# Editing a minibinder against spore protease YyaC

The binder covers a largely helical surface of YyaC, a spore protease from Bacillota, where aromatic and aliphatic side chains lie beside polar residues and charged loops. The binder, 93 residues long, meets this surface mainly with its strands.

Target sequence: MEICFHYSDCEGQKNLLNALTSIAFGYDEIVIVCVGTDRVSGDSLGPMIGTLLLEECRHVNVYGTLHSPVHAQNLAETIIQVNQAHPGAFIIAVDACLGRAANIEKISFSRKPLKPGTGVSKDLPEVGQVNIQGIVNVGGFMPHLVIQNTRMNTIYNMARVIAGTLAQTVIAHRNFYQVFRLKRA

Starting binder: GKLKRILDNPDLLGGVLVLDDDVDPDDLPDLIAQAKPLLQRELDEFEAAEPKENEAPASAFIIESPNGRRYNLTVGLMEFQGEILARVEIRRA

Folding the sequences together gives this model.
């Protein structure tokens, strides 16, 4: 299952929400891992999402914020920590990526682990059971320069949609699981 | 116990099946056969009650395999975005 839509597309937003919520019903916990750093605009999508999500949603399990980013240097340690603290959790991985010009500002969802840092570091571990990627700029030549020159408007608009969708997913799962847990014999 | 997730299980009519690691695999076909009519009854009652968005009732049952092993069956339902989502959990009693 794959979903790809412009961040302003309300039908796409609904489809992403339903996919995440449907999968989440199979898990007792949700953890969101937001990959990126605040040092360059094009790589700040993940940390921005994590920060916005914590503002919208009390008691959410989030790794990767503007204050405490999850990036190439600490990713492996973070994954170990997440798996130890939240065994069997539904891990939703979030990252920025580069893509075709026609796909800039689209949000992509896939039911497979995130492969972070493609093109620069090839040894980073995969993250999560599903991934959400924001296509922040054009890929191809000179990806480091392109990501540095990505508009913050693009980052902010996509981050608001992704964080809002994740918040709704967490809330729906929490409402469901609260009653379900009480009936568990 | 550890829970094994079986998403998109066609034998449960769009439900999510979750199994404790204590579930005997030899019992599984019988447990699914017992769970299906219970899930269908719960779905029918939920729809007849005309649930509000985000209502999330749950029911619990004890079922027994042909080998005498007892299991807790928990059915959770939720209306969400115009769809009914279901989780069916089976654990050794």
């Amino acid at each position: 299952m794959e979903i790809c839509f412009h961040y302003s597309d309300c039908e796409g937003q609904k489809n992403l929400l339903n996919a995440l919520t449907s999968i989440a019903f199979g898990y007792d916990e949700i953890v969101i891992v937001c990959v990126g750093t605040d040092r360059v605009s094009g790589d700040s999508l993940g940390p921005m999402i994590g920060t916005l999500l914590l503002e919208e949603c009390r008691h959410v399990n989030v790794y990767g914020t503007l204050h405490s980013p999850v990036h190439a240097q600490n990713l492996a340690e973070t994954i170990i920590q997440v798996n130890q603290a939240h065994p069997g959790a539904f891990i939703i991985a979030v990252d920025a990526c580069l893509g075709r010009a026609a796909n800039i500002e689209k949000i992509s969802f896939s039911r497979k682990p995130l492969k972070p840092g493609t093109g620069v570091s090839k040894d980073l571990p995969e993250v999560g059971q599903v991934n959400i990627q924001g296509i922040v700029n054009v890929g191809g030549f000179m990806p480091h320069l392109v990501i540095q020159n990505t508009r913050m408007n693009t980052i902010y608009n996509m981050a608001r949609v992704i964080a809002g969708t994740l918040a709704q997913t967490v809330i729906a799962h929490r409402n469901f699981y609260q009653v379900f847990r009480l009936k568990r014999a | 116990g550890k829970l094994k997730r079986i998403l998109d299980n066609p034998d449960l009519l769009g439900g999510v099946l979750v199994l404790d690691d204590d579930v005997d695999p030899d019992d599984l076909p019988d447990l699914i056969a017992q769970a299906k009519p219970l899930l269908q009854r719960e779905l029918d009652e939920f729809e007849a009650a005309e649930p509000k968005e985000n209502e999330a009732p749950a029911s619990a049952f004890i079922i027994e395999s042909p080998n005498g092993r007892r299991y807790n069956l928990t059915v959770g339902l939720m209306e969400f975005q115009g769809e009914i989502l279901a989780r069916v959990e089976i654990r050794r009693a």

All structures and binding effects described here are computed, not measured. Each round edits the reference, meaning the best binder so far, and is compared with it. Residues belong to the binder unless marked as the target's.

## Round 1: asparagine in place of Gln81

What does a shorter amide do in this loop?

Prediction: Predicted affinity rises. Gln81 rests against target Asn18, whereas Asn81 hydrogen-bonds to it, suggesting that the shorter amide is better positioned. The edit is kept.

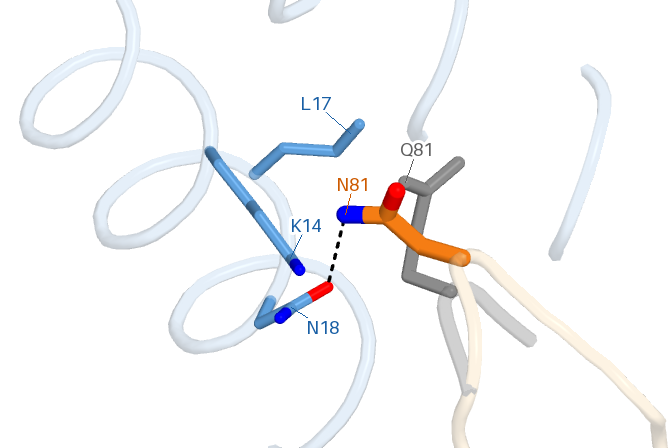
Asparagine (orange) in place of Gln81 (gray), with target Lys14, Leu17 and Asn18 (blue). These views use one predicted model apiece and draw its polar contacts as dashes; the description keeps to bonds found in a majority of the models.

## Round 2: arginine in place of Glu83

How does a charge reversal in strand 5 fare?

Prediction: Predicted affinity falls sharply. Glu83 only grazes target Asn18, and the variant cannot be placed confidently, so contacts leave the loss unexplained.

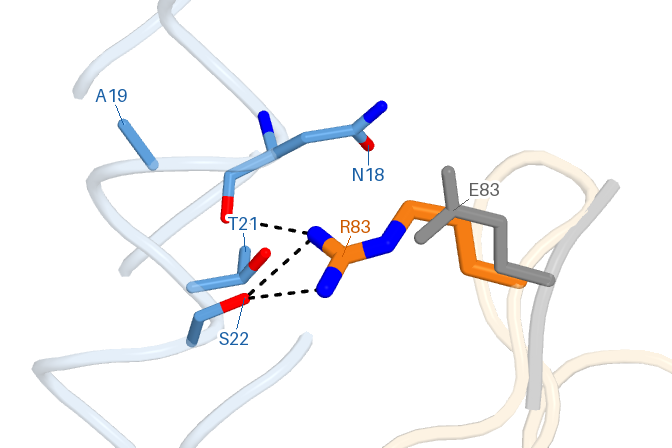
Arginine in place of Glu83, near target Asn18 and Ser22.

## Round 3: alanine in place of Ser59, isoleucine in place of Val75

Does greater hydrophobicity in strands 3 and 4 matter?

Prediction: Predicted affinity is essentially unchanged. Before and after, position 59 merely brushes target Lys183, and position 75 target Phe180. Neither edit is kept.

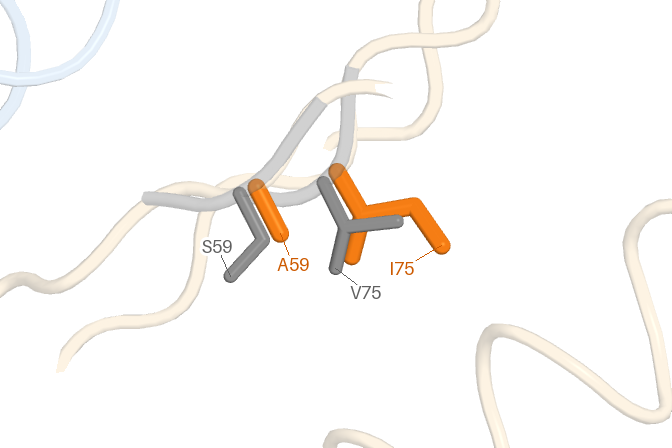
Alanine in place of Ser59 and isoleucine in place of Val75, with no target residue close enough to show.

## Round 4: alanine in place of Ser59, arginine in place of Glu83

What happens when these edits are paired?

Prediction: The pair is far inferior by the score. Arg83 hydrogen-bonds to target Ser22 and the backbone of target Asn18, while Ala59 makes no lasting contact. Arg5 loses contacts with target Gly26, Tyr27 and Gly88, though the cause of the drop is uncertain.

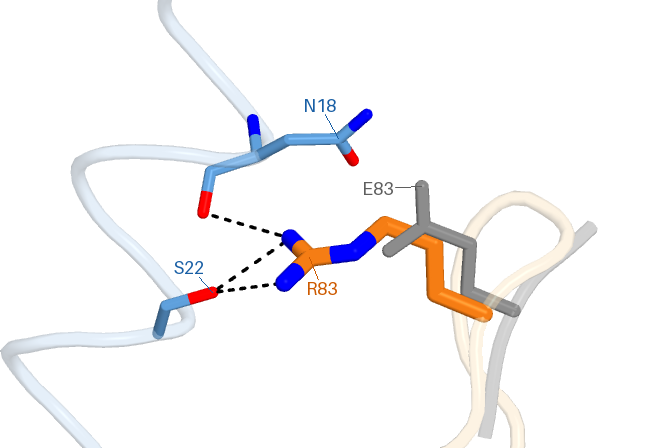
Arginine in place of Glu83, beside target Asn18 and Ser22.

## Round 5: isoleucine in place of Asn54, leucine in place of Ala56

How does strand 3 take branched hydrophobic side chains?

Prediction: The variant is much less likely to bind, by the model, and has no reliable placement. In the reference, Asn54 skims target Asn175 and Ala56 sits against target Phe176, where leucine may lack room.

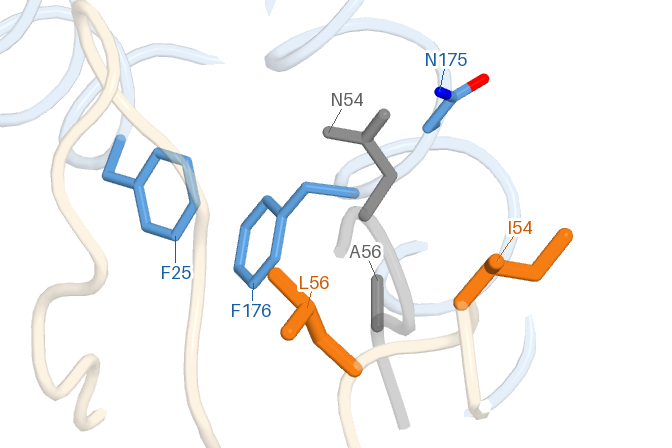
Isoleucine in place of Asn54 and leucine in place of Ala56, overlaid on the reference pose with target Phe25, Asn175 and Phe176.

## Round 6: lysine in place of Glu45, glutamine in place of Glu83

What follows from replacing two acidic residues?

Prediction: Predicted affinity is far lower. Position 45, in helix 1, still has no stable target contact, and position 83 still grazes target Asn18. Arg5 loses its hydrogen bonds to the target backbone and Leu7 leaves target Ile23, suggesting an indirect effect.

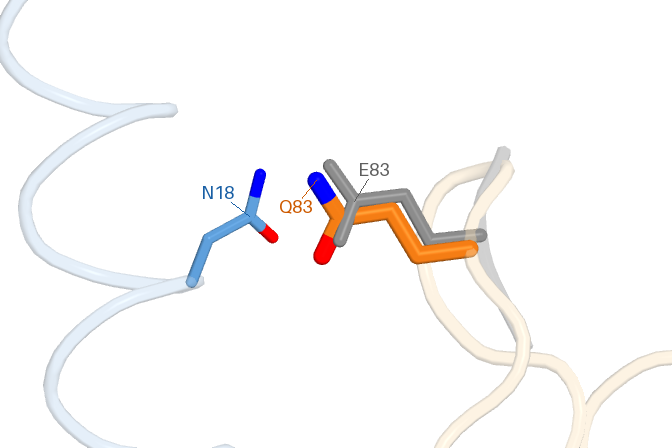
Glutamine in place of Glu83, with target Asn18.

## Round 7: methionine in place of Ala58, alanine in place of Glu83

What if one side chain grows while another shrinks?

Prediction: Predicted affinity falls steeply, and the bound arrangement is uncertain. Ala58, in strand 3, nestles against target Val179, Phe180 and Lys183. Methionine may crowd them, but losing the peripheral Glu83 could also matter.

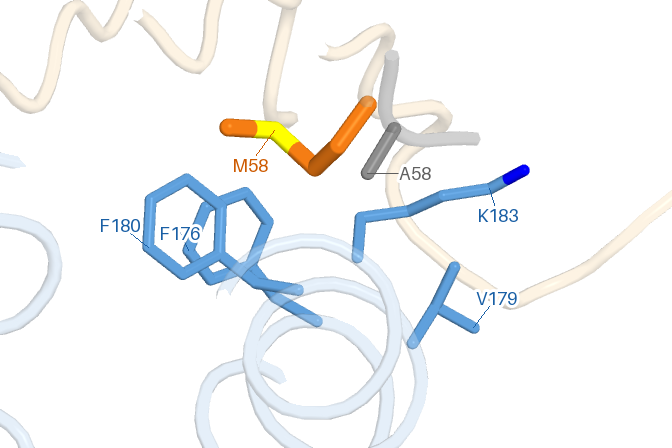
Methionine in place of Ala58, overlaid on the reference pose with target Val179, Phe180 and Lys183.

## Round 8: methionine in place of Leu3, leucine in place of Asn81

Do these nonpolar residues suit their polar neighbors?

Prediction: By the score, this design is far inferior, with no dependable pose. Leu3, in strand 1, hardly reaches target Asp28. Leucine's side chain cannot reproduce Asn81's hydrogen bond to target Asn18, which may contribute.

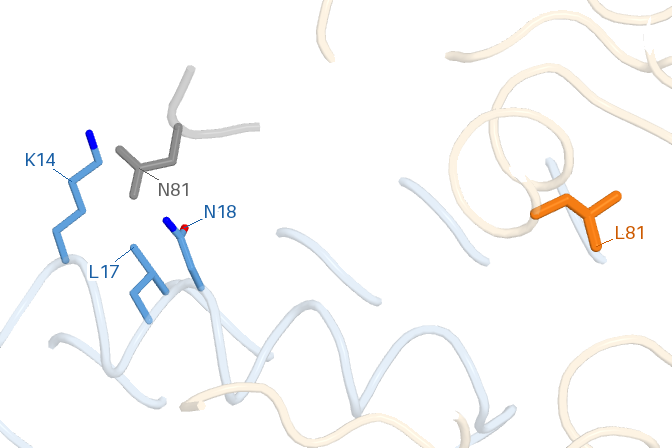
Leucine in place of Asn81, overlaid on the reference pose with target Lys14, Leu17 and Asn18.

## Round 9: threonine in place of Pro57, arginine in place of Glu83

How does the charge reversal combine with replacing a proline?

Prediction: Predicted affinity is higher, and both edits are kept. Position 57 still brushes target Val179, and Arg83 has no persistent contact. Val16 now meets target Gly26 and Ala56 meets target Val179, while Arg5 leaves target Gly26 and Tyr27. Only Thr57 separates this design from round 2, so removing proline may let strand 3 settle differently.

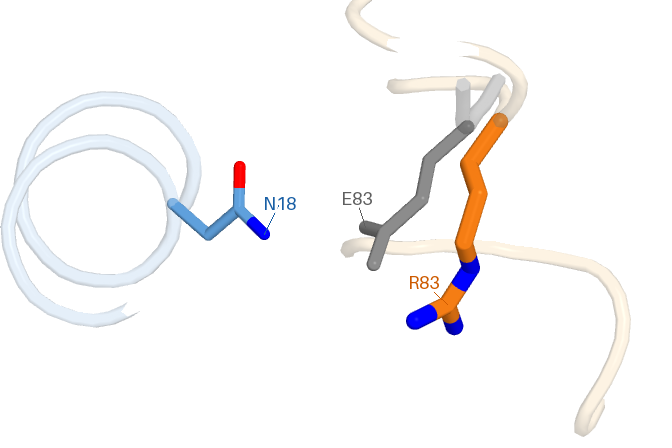
Arginine in place of Glu83, with target Asn18.

## Round 10: isoleucine in place of Arg87

Can a hydrocarbon serve at this strand 5 position?

Prediction: Binding is much less likely, by the model, and no clear pose emerges. Arg87 hydrogen-bonds to the target backbone at Phe25 and Tyr27, forms a salt bridge with target Asp28, and lies against target Phe176 and Phe180. Isoleucine cannot supply those polar links, which probably explains the loss.

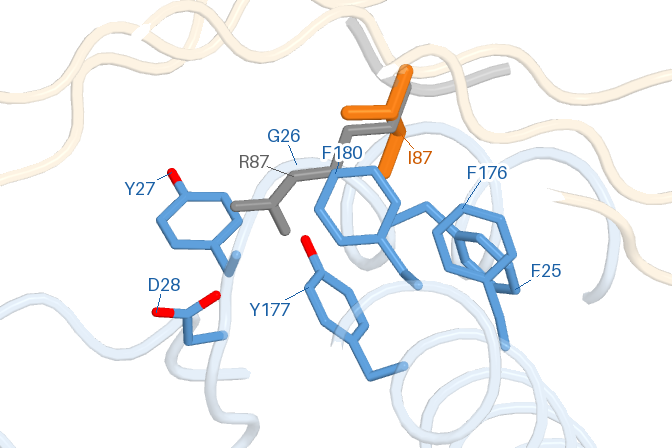
Isoleucine in place of Arg87, with target Phe25, Tyr27, Asp28, Phe176 and Phe180.

## Round 11: methionine in place of Ala58, proline in place of Asn81

What comes of added bulk and a stiffer loop?

Prediction: Predicted affinity is much lower, with no trustworthy placement. In this reference, Ala58 contacts target Val179 and Lys183, while Asn81 only skims target Leu17 and Asn18. Crowding, loop strain or both could be responsible.

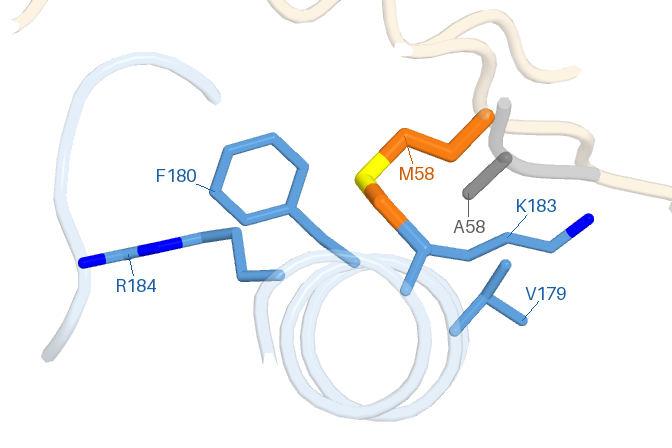
Methionine in place of Ala58, near target Val179, Phe180 and Lys183.

## Round 12: leucine in place of Val16

Does longer reach from strand 2 make a difference?

Prediction: The designs are about level by the score. Leucine keeps valine's contact with target Gly26 and adds target Phe25, but the extra packing brings no clear benefit. Val16 stays.

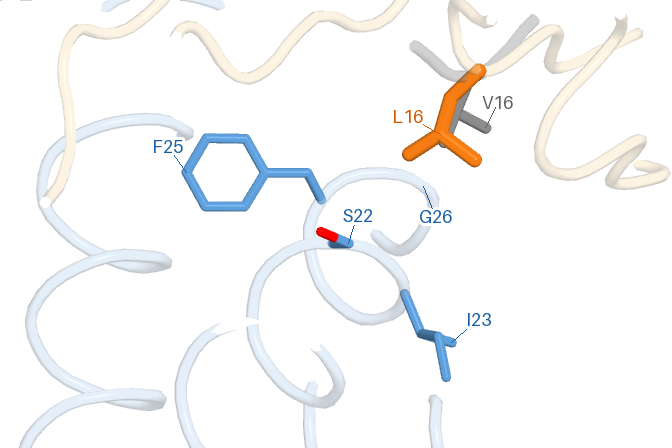
Leucine in place of Val16, beside target Phe25 and Gly26.

## Round 13: lysine in place of Met78, tryptophan in place of Phe80

How does strand 4 respond to a charge and a larger ring?

Prediction: Predicted affinity falls heavily, leaving the pose unresolved. Met78 covers target Phe25, Ala172 and Phe176, and Phe80 covers target Leu17, Thr21 and Ala172. This mostly nonpolar patch may disfavor buried charge, extra bulk or both.

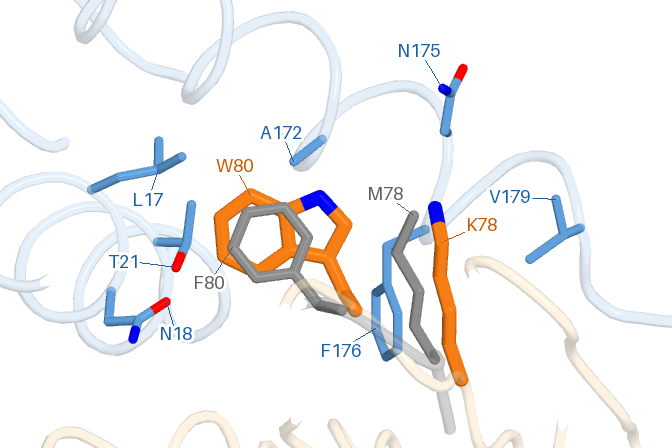
Lysine in place of Met78 and tryptophan in place of Phe80, with target Leu17, Thr21, Ala172 and Phe176.

## Round 14: aspartate in place of Pro29, valine in place of Thr57

What do an acid in helix 1 and a nonpolar residue in strand 3 bring?

Prediction: The design is superior by the score, and both edits are kept. Position 29 still lacks a stable target contact, and position 57 still grazes target Val179. Lys4 gains packing against target Gly26 and Tyr27, while Lys2 nears the like-charged target Arg184. Valine's preference for strands may help, but neither edit is tested alone.

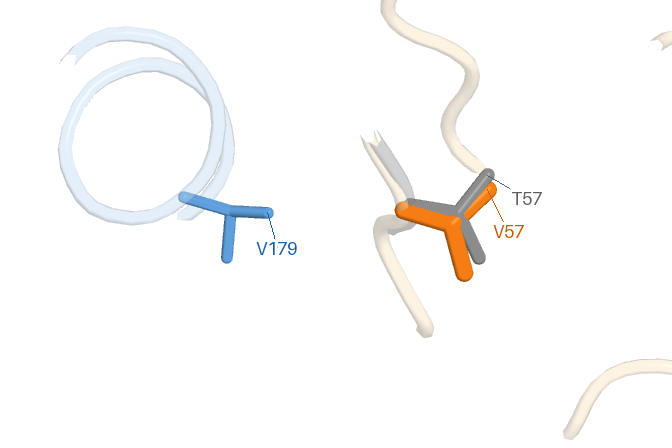
Valine in place of Thr57, with target Val179.

## Round 15: glutamine in place of Met78, isoleucine in place of Glu89

What if strand 4 gains polarity and strand 5 loses a charge?

Prediction: The variant is far less likely to bind, by the model, and its position is uncertain. Glutamine may suit target Phe25, Ala172 and Phe176 less well than methionine does. Glu89 touches target Phe180 and forms a salt bridge with target Arg184, a link isoleucine cannot make.

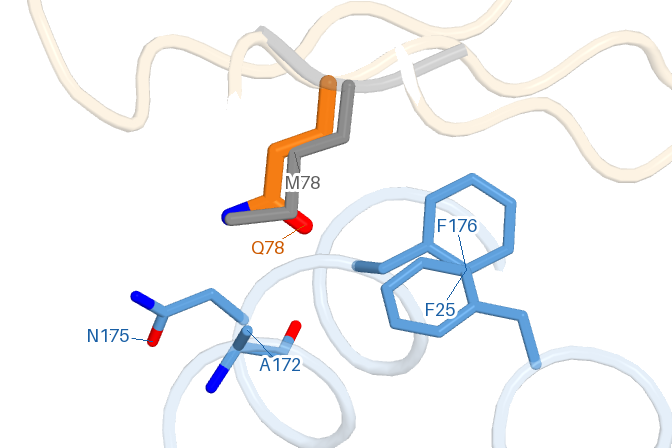
Glutamine in place of Met78, with target Phe25, Ala172 and Phe176.

## What this target wants from a binder

The best design comes from round 14, with predicted affinity far higher than at the start and a confidently modelled interface. Its new residues are Asp29, Val57, Asn81 and Arg83.

Final binder: GKLKRILDNPDLLGGVLVLDDDVDPDDLDDLIAQAKPLLQRELDEFEAAEPKENEAVASAFIIESPNGRRYNLTVGLMEFNGRILARVEIRRA

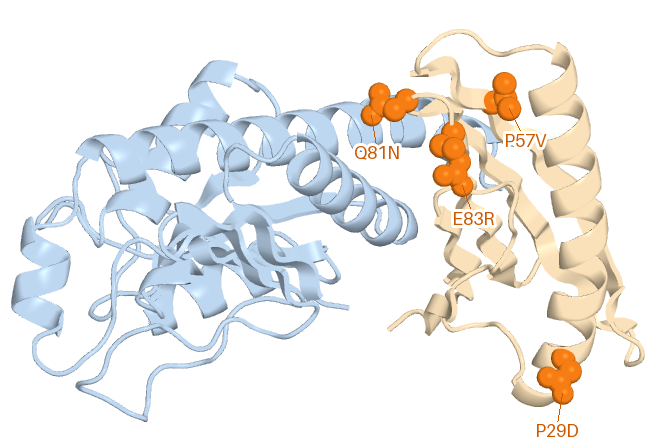
The final complex, with the target pale blue, the binder pale orange and side chains changed from the start as orange spheres.

The predictions favor hydrophobic Met78 and Phe80 over the target patch around Leu17, Phe25 and Phe176, with small Ala56 and Ala58 against the helix bearing target Val179. They also favor Arg87 for target Asp28 and the neighboring backbone, and Glu89 opposite target Arg184. Of these binder positions, only 87 is tested alone.

At the rim, the predictions favor asparagine at 81 and accept Arg83 only in designs where Pro57 is replaced. Edits to avoid, judging mostly from pairs, add bulk at 56, 58 or 80, put polarity at 78, or make 81, 87 or 89 nonpolar.